Researcher: A tryptophan sits among phenylalanines and arginines at this site on holo-[acyl-carrier-protein] synthase from an unclassified Acidobacteriota bacterium. Facing it is a helical minibinder of 67 residues.

The target sequence: MIPGVDIVSVMRIEKALSRFGEQFVSRILTPEEQSLYRNRKDSIQFLAGRFAAKEAIYKAAGIPNLTWQRVNVLPEGGKPVVRIDGHLRQNIQISISHEKEYAIALAICTISEKPEPDKSRREIL

The starting binder: SKKELRREKREAEEAYNQEADRLYRIRLRLGDGGEQKKIAKKVERKIDEAYREFKKLMKEFEKLLSQ

Modelled complex:
């Protein structure tokens, strides 16, 4: 079991968004995640949460050169589900919490399982 | 060949994505005061420059691939 944790300032996310606009959003979020982002009143906190989540996953997974666009965190059945390079990662569990000033995420990567073939095909994501 | 061009384009995209993530990660950890503010502005300029060069390179690939 390998944990990763990250905390990020909502203010710093907001400043980067103000400076770089949609370029910044598309750096952090996949196209599917951007759809959720645009439909929220708390969009800044959503963005901060996903940044913290992807940083936590990066730390826990130990995958070299893992970029933010390779990681997808979408709700399925009311909980976040992690995909990397389009493949479901059931061995990675993520928890995201955010407040007014900070977002924090915890990723737990279970290393006892072998990588499984992607048997899950997402018809719409 | 167009196959080779597509491979080169993918490699350039990957290199840019890694560099851009690195620069943004640095920027998000820098504060707004004192010497960190100066460094943050330099990093922001590097982000802008990297994006411009990437867009230019992608336009060149698209032009070659459309021929």
């Amino acid at each position: 079991m390998i944990p990763g944790v990250d905390i990020v300032s909502v203010m710093r996310i907001e400043k980067a968004l103000s400076r770089f606009g949609e370029q910044f959003v598309s750096r952090i979020l996949t196209p599917e995640e951007q759809s959720l982002y645009r439909n929220r009143k708390d969009s800044i906190q959503f963005l901060a949460g996903r940044f913290a989540a992807k940083e936590a996953i990066y730390k826990a997974a130990g995958i070299p050169n893992l970029t933010w666009q390779r990681v997808n965190v979408l709700p399925e059945g009311g909980k976040p589900v992690v995909r990397i390079d389009g493949h479901l990662r059931q061995n990675i569990q993520i928890s995201i919490s955010h407040e007014k000033e900070y977002a924090i995420a915890l990723a737990i990567c279970t290393i006892s399982e072998k990588p499984e073939p992607d048997k899950s095909r997402r018809e719409i994501l | 060949s167009k196959k080779e061009l597509r491979r080169e384009k993918r490699e350039a995209e990957e290199a840019y994505n890694q560099e851009a993530d690195r620069l943004y990660r640095i920027r998000l950890r820098l504060g707004d005061g004192g010497e960190q503010k100066k460094i943050a502005k330099k990093v922001e300029r590097k982000i802008d420059e990297a994006y411009r060069e990437f867009k230019k390179l992608m336009k060149e690939f698209e032009k070659l691939l459309s021929q």

Modeller: Every structure and outcome here is computed, and none rests on a binding measurement. Swapped residues always belong to the binder, and the partners they touch belong to the target.

Researcher: The first round is Asn17→Gln + Asp21→Ile + Glu44→Asp + Ile47→Thr. Binder Asn17 and Asp21 engage target Arg27, and Asp21 also hydrogen-bonds to the Trp68 backbone. Glu44 pairs with Arg19, and Ile47 touches Phe20.

Modeller: The variant scores far below the start, with no reliable placement. Isoleucine can replace neither the salt bridge nor the hydrogen bond of Asp21, a plausible cause among four simultaneous changes.

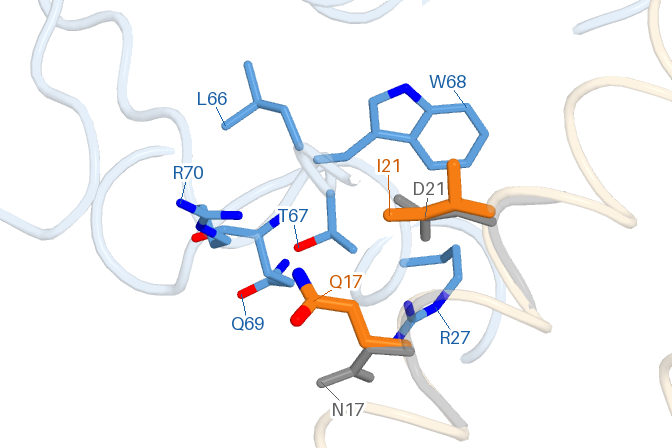
Asp21→Ile + Asn17→Gln on the earlier pose, with old side chains gray, new ones orange and target residues, including Arg27 and Trp68, blue. In every panel, a dashed line is a polar contact in that particular model; a bond that most other predictions lack is treated as absent in the text.

Researcher: What about Arg25→Tyr + Leu28→Ile + Arg29→Pro + Glu44→Asp? Both arginines pair with target Glu55, Arg29 also with Asp6, and Glu44 with Arg19. Leu28 nestles against Arg12, Ile13, Phe24 and Phe51.

Modeller: Predicted binding is greatly reduced. The binder shifts and those salt bridges vanish, though Ile28 keeps the hydrophobic partners. Proline may also distort the end of the first helix.

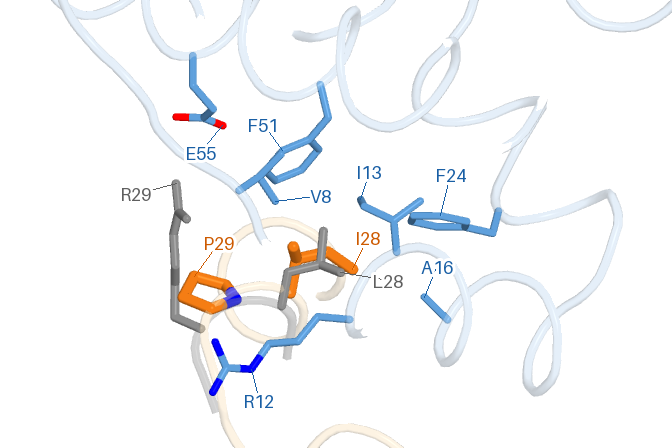
Leu28→Ile + Arg29→Pro beside target Arg12, Phe51 and Glu55.

Researcher: And Tyr16→Glu + Asn17→Asp + Gln18→Glu + Leu28→Phe? Tyr16 grazes target Arg27, Asn17 bonds to it, Gln18 lies on Asn65 and Thr67, and Leu28 occupies the hydrophobic patch.

Modeller: It ranks far lower, and its position is uncertain. Phenylalanine may crowd the patch, or three consecutive acids may destabilize the helix.

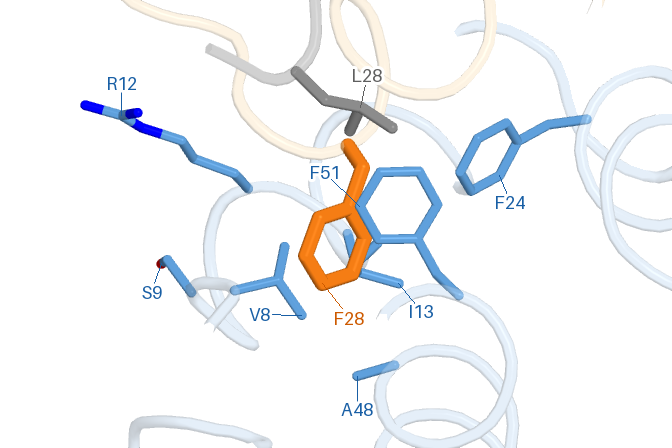
Leu28→Phe on the earlier pose, near target Ile13, Phe24 and Phe51.

Researcher: Next is Glu13→Gln + Tyr24→Phe. Glu13 has no lasting partner. Tyr24 sits among target Phe20, Phe24, Arg27 and Trp68 and hydrogen-bonds to Gln23.

Modeller: This scores above the start and becomes the current lead, carrying both swaps forward. The ring keeps its packing without the Gln23 bond, while Gln13 remains unengaged. This largely aromatic pocket may prefer a ring without a hydroxyl, though neither swap is isolated.

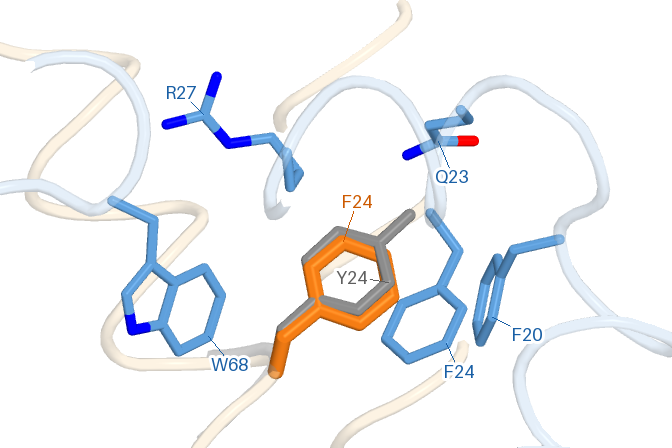
Tyr24→Phe among target Phe20, Gln23, Phe24, Arg27 and Trp68.

Researcher: How does Asp21→Phe + Arg25→Tyr fare? The old residues flank target Trp68, forming salt bridges with Arg27 and Glu55 respectively.

Modeller: Far below the current lead, with no dependable arrangement. Aromatic rings might suit a tryptophan neighbor, but probably cannot repay the loss of two charge pairs.

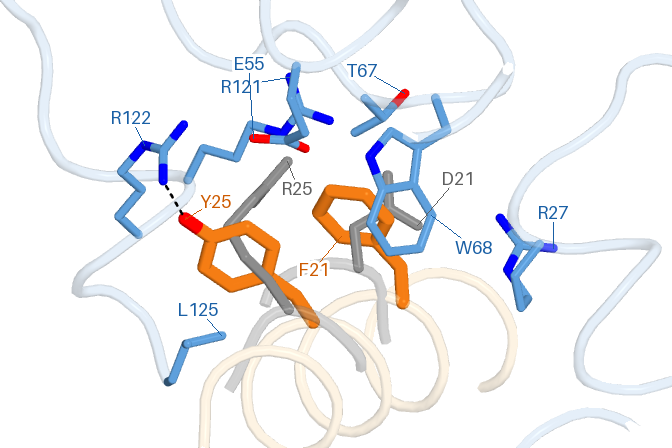
Asp21→Phe + Arg25→Tyr near target Arg27, Glu55 and Trp68.

Researcher: Consider Tyr16→Glu + Asp21→Glu. Tyr16 brushes target Gln23 and Arg27, while Asp21 links Arg27 and the Trp68 backbone.

Modeller: Predicted binding is sharply reduced, and the docking is unclear. Position 21 keeps its charge, so aspartate's shorter reach may matter, although losing Tyr16 could also be responsible.

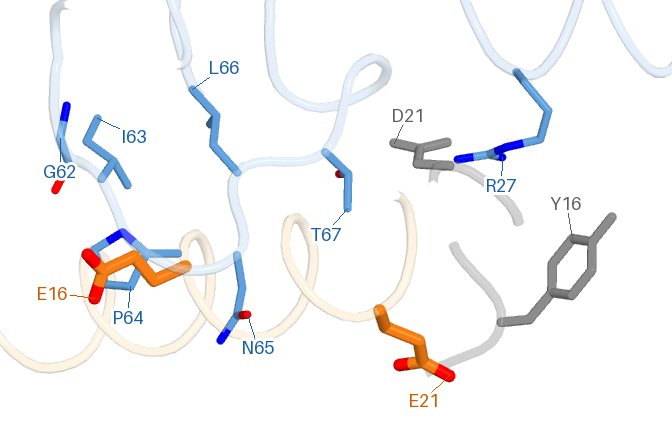
Asp21→Glu + Tyr16→Glu on the earlier pose, near target Arg27, Asn65 and Thr67.

Researcher: What of Asp21→His + Leu28→Thr? These replace the partner of target Arg27 and the leucine against Ile13, Phe24 and Phe51.

Modeller: The pair ranks much lower, without a trustworthy pose. Histidine lacks the negative charge, and small, polar threonine probably covers the hydrophobic patch poorly.

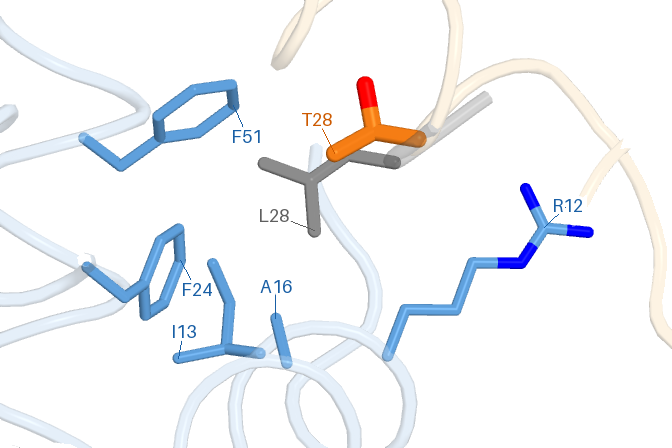
Leu28→Thr on the earlier pose, facing target Ile13, Phe24 and Phe51.

Researcher: Then Asp21→His + Arg25→His + Glu44→Val + Tyr51→Phe? The first three pair with target Arg27, Glu55 and Arg19, and Tyr51 rests on Gln23.

Modeller: That scores far below the current lead. Its contacts are unresolved, but removing three salt bridges across both helices is a likely cost.

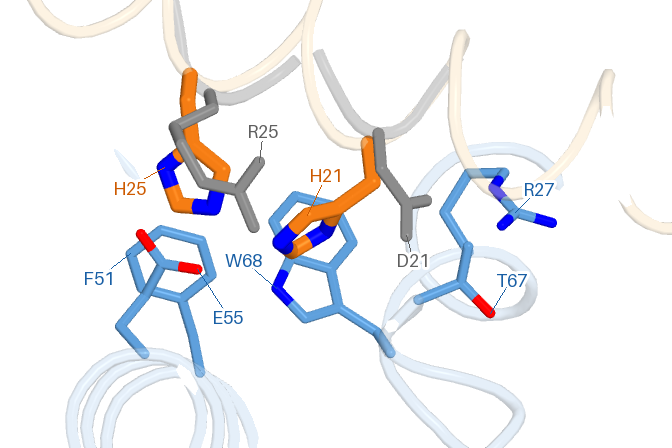
Asp21→His + Arg25→His on the earlier pose, near target Arg27, Glu55 and Trp68.

Researcher: Take Glu19→Phe + Asp21→Asn + Leu28→Ile + Asp48→Glu. Glu19 has no stable contact, Asp21 and Asp48 pair with target Arg27 and Arg19, and Leu28 meets Arg12 and the hydrophobic patch.

Modeller: It ranks lower. Asn21 hydrogen-bonds to target Gln69 but forms no salt bridge, and Ile28 loses Arg12. Glu48 keeps its pairing, and Phe19 finds no partner. Asparagine seems to preserve some of aspartate's fit while missing its charge.

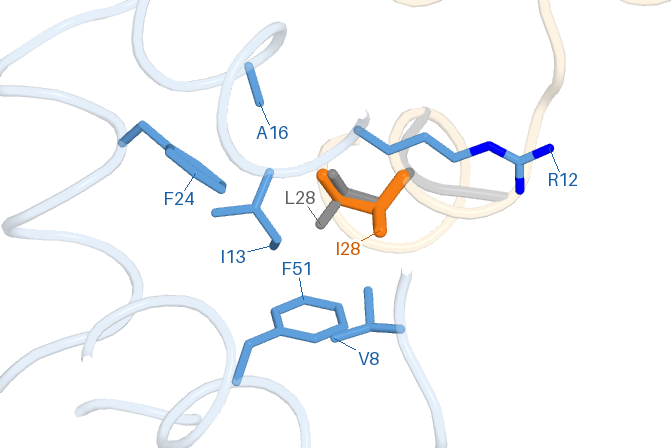
Leu28→Ile beside target Arg12, Ile13, Phe24 and Phe51.

Researcher: What happens with Asn17→Ile + Ala20→Tyr? Asn17 hydrogen-bonds to target Arg27, which Ala20 just skims.

Modeller: Predicted binding is strongly reduced, leaving no convincing placement. Isoleucine has no side-chain hydrogen bond to offer, and tyrosine may be too large for alanine's space.

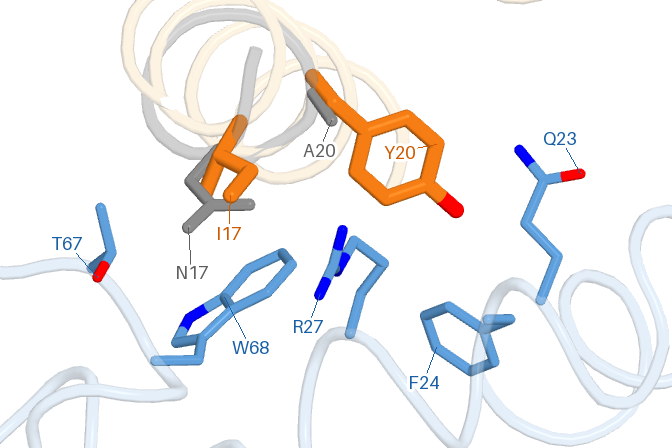
Asn17→Ile + Ala20→Tyr near target Gln23, Arg27 and Trp68.

Researcher: On the second helix, Glu44→Tyr + Tyr51→Thr? Glu44 pairs with target Arg19 and touches Phe20, while Tyr51 meets Gln23.

Modeller: This ranks far lower, and its geometry is uncertain. The second helix probably contributes through that charge pair, the tyrosine's packing, or both.

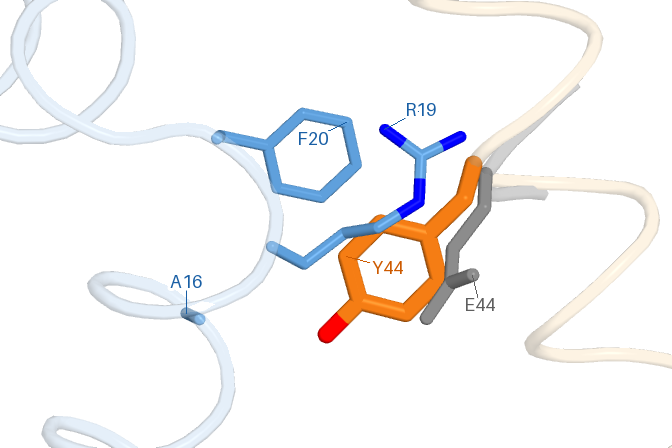
Glu44→Tyr on the earlier pose, by target Ala16, Arg19 and Phe20.

Researcher: Now Glu14→Tyr + Asn17→Glu + Gln18→Leu + Arg27→Tyr. Glu14 brushes target Asn65 and Thr67, where Gln18 rests. Asn17 bonds to target Arg27, and the binder's own Arg27 has no steady partner.

Modeller: Predicted binding is improved, and all four swaps enter the current lead. Tyr14 lies on target Thr67 and hydrogen-bonds to Arg70 and the Asn65 backbone. Glu17 gives target Arg27 another salt bridge, Leu18 keeps the loop packing, and Tyr27 covers Ala16 and Phe20. Broader coverage and better charge matching probably outweigh the lost backbone bond between binder Leu28 and target Arg12, but no single swap can claim the gain.

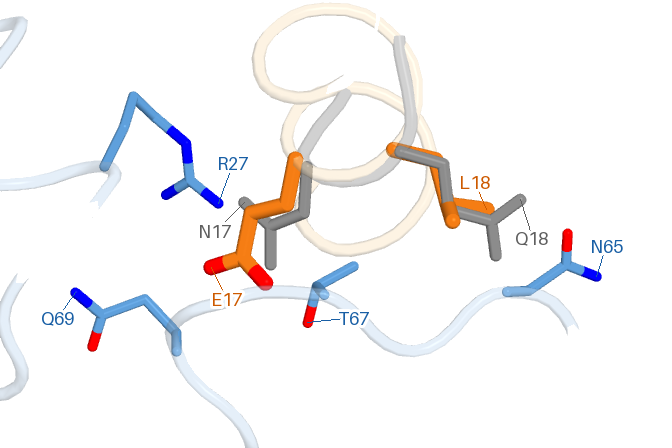
Asn17→Glu + Gln18→Leu beside target Arg27, Asn65 and Thr67.

Researcher: And Lys38→Arg + Glu49→Lys? Both sit on the second helix without a consistent target contact.

Modeller: Predicted binding is essentially unchanged, so the current lead stays. Neither new residue engages the target, which may explain why even a charge reversal is tolerated.

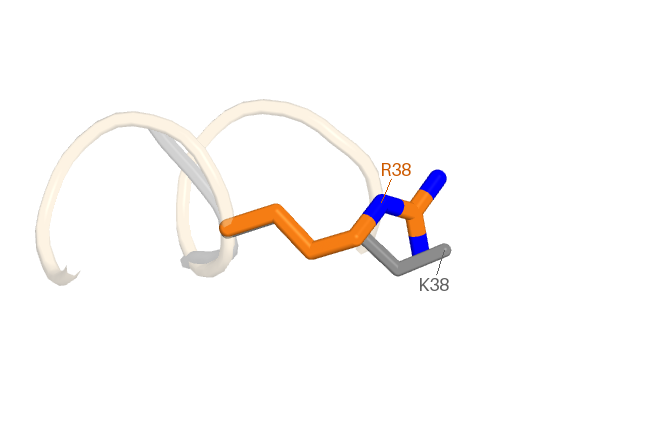
Lys38→Arg, with no target residue near enough to draw.

Researcher: How about Leu18→Lys + Asp21→Asn + Phe24→Gln + Arg29→Ile? In order, the old residues meet the target's Asn65 loop, Arg27, aromatic pocket and Asp6.

Modeller: The result scores far below the current lead and cannot be placed reliably. Two hydrophobic side chains turn polar and two charged ones turn neutral, so several mismatches probably add up.

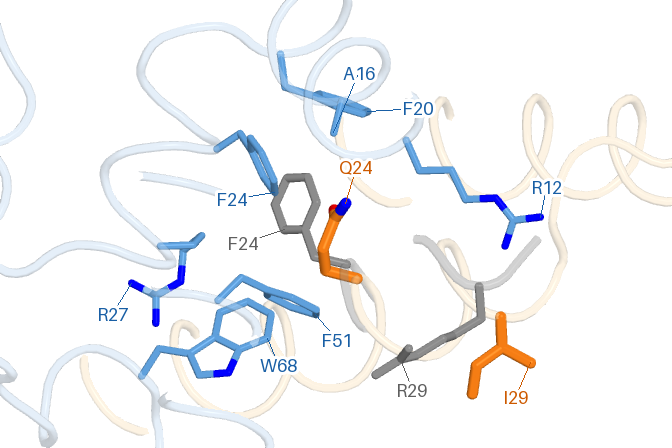
Phe24→Gln + Arg29→Ile on the earlier pose, near target Arg12, Phe20 and Trp68.

Researcher: What does Asp21→Leu + Glu44→Ile do? These acids pair with target Arg27 and Arg19.

Modeller: It ranks much lower. Leu21 touches target Thr67 and Trp68, and Ile44 touches Phe20, but both salt bridges disappear, as do binder Tyr14's bonds and packing. Hydrophobic contact appears to be a poor substitute for these charge pairs.

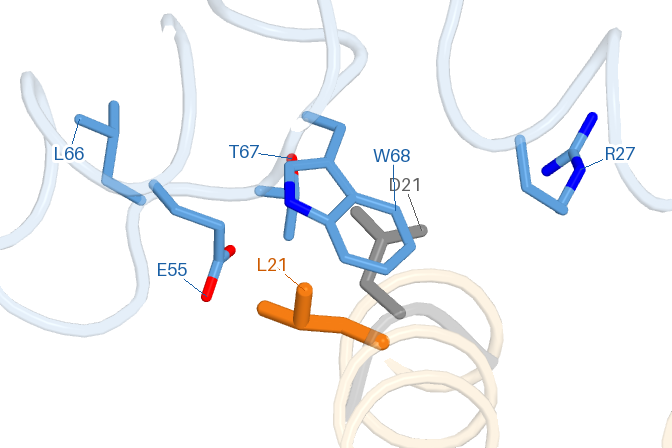
Asp21→Leu beside target Arg27, Thr67 and Trp68.

Researcher: Next comes Tyr14→Trp + Asp21→Phe + Arg29→His + Leu30→Glu. Tyr14 bonds to target Asn65 and Arg70, Asp21 to Arg27, and Arg29 to Asp6 and Ile7. Leu30, in the binder's loop, grazes Arg12.

Modeller: Predicted binding is heavily reduced, with no credible pose. Losing the tyrosine hydroxyl and two salt bridges plausibly loosens the first helix's hold along its contact face.

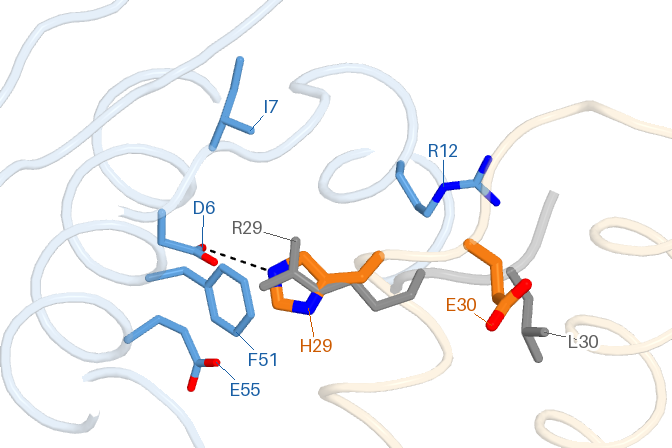
Arg29→His + Leu30→Glu near target Asp6, Ile7 and Arg12.

Researcher: And Tyr14→His + Ile47→Met? Tyr14 spans target Asn65, Thr67 and Arg70, while Ile47 leans on Phe20.

Modeller: This scores far below the current lead. Met47 still meets Phe20, whereas His14 only brushes its three neighbors. Histidine's shorter reach is the likelier explanation, though methionine may contribute.

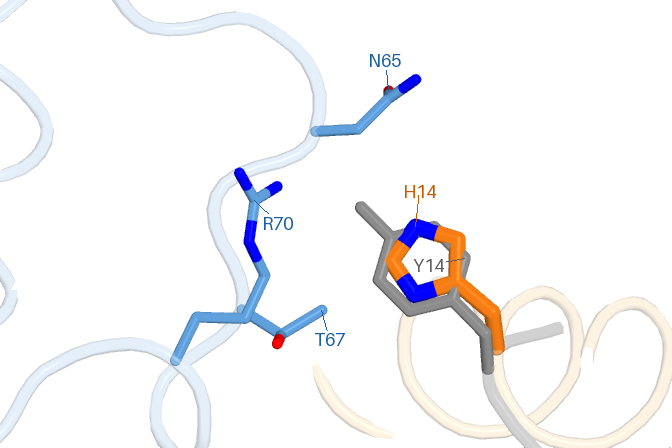
Tyr14→His beside target Asn65, Thr67 and Arg70.

Researcher: What follows from Leu18→Tyr + Arg25→Trp? Leu18 covers target Asn65 and Thr67, and Arg25 lies along Trp68 while pairing with Glu55.

Modeller: The design ranks far lower. The binder moves, with Tyr18 reaching target Tyr58 and Arg121, and Trp25 meeting Phe51, Trp68 and Leu125. Target Glu55 trades its salt bridge for a hydrogen bond, and binder Tyr14 loses its hold. The larger rings seem to gain contacts by displacing more useful ones.

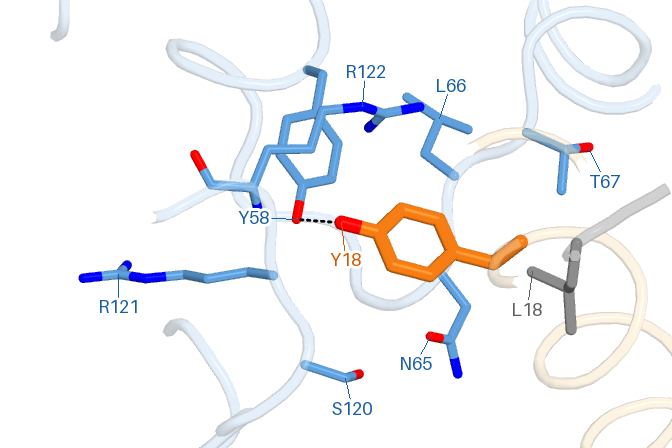
Leu18→Tyr near target Tyr58, Asn65 and Arg121.

Researcher: How does Leu18→Ser + Leu30→Glu compare? Leu18 rests on target Asn65 and Thr67, and Leu30 lightly touches Arg12.

Modeller: Predicted binding is reduced. Glu30 gains a salt bridge with Arg12, but Ser18 hardly reaches Thr67. Binder Tyr14 also loses target Arg70, and binder Asp32 loses Lys15. The new charge pair apparently fails to offset those losses.

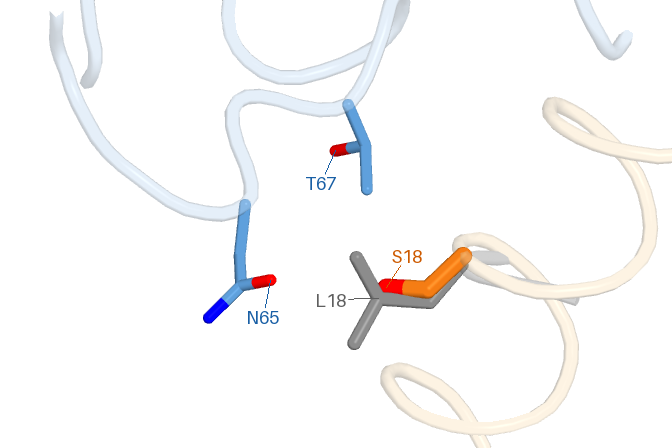
Leu18→Ser beside target Asn65 and Thr67.

Researcher: Which design ranks highest overall?

Modeller: The one with Glu13→Gln + Glu14→Tyr + Asn17→Glu + Gln18→Leu + Tyr24→Phe + Arg27→Tyr. It scores far above the start, with a confidently predicted interface.

Its sequence: SKKELRREKREAQYAYELEADRLFRIYLRLGDGGEQKKIAKKVERKIDEAYREFKKLMKEFEKLLSQ

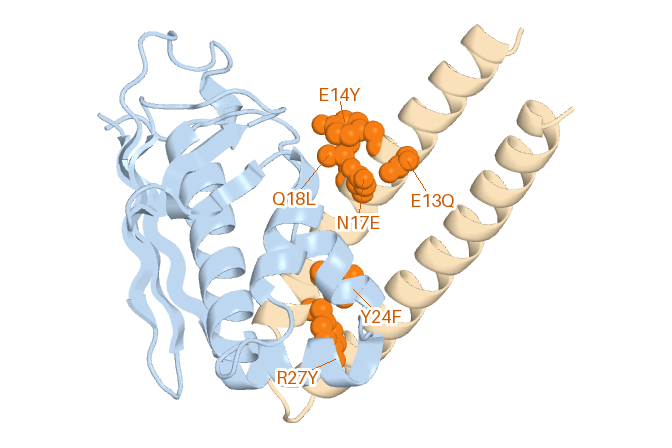
The final complex, with the target pale blue, the binder pale orange and side chains that differ from the start as orange spheres.

Researcher: So what does this target want from a binder?

Modeller: The predictions favor a hydrophobic center on the first helix: binder Phe24 in the aromatic pocket by target Trp68, Leu28 against Ile13 and Phe51, and Tyr27 over Ala16 and Phe20. Along the target's Asn65 loop, they favor tyrosine's reach and hydroxyl at binder position 14 and a medium-sized nonpolar side chain at 18.

Matched charges surround that center. Binder Glu17 and Asp21 meet target Arg27, Arg25 meets Glu55, Arg29 meets Asp6, and Asp32 meets Lys15. From the second helix, Glu44 and Asp48 meet target Arg19.

Because swaps come in groups, each preference is an inference. The most consistent is for aspartate at 21, as every variant replacing it ranks lower, even with glutamate. The predictions also argue against trading salt bridges for hydrophobic bulk, making the center polar, or putting large rings at binder positions 18, 20 and 25.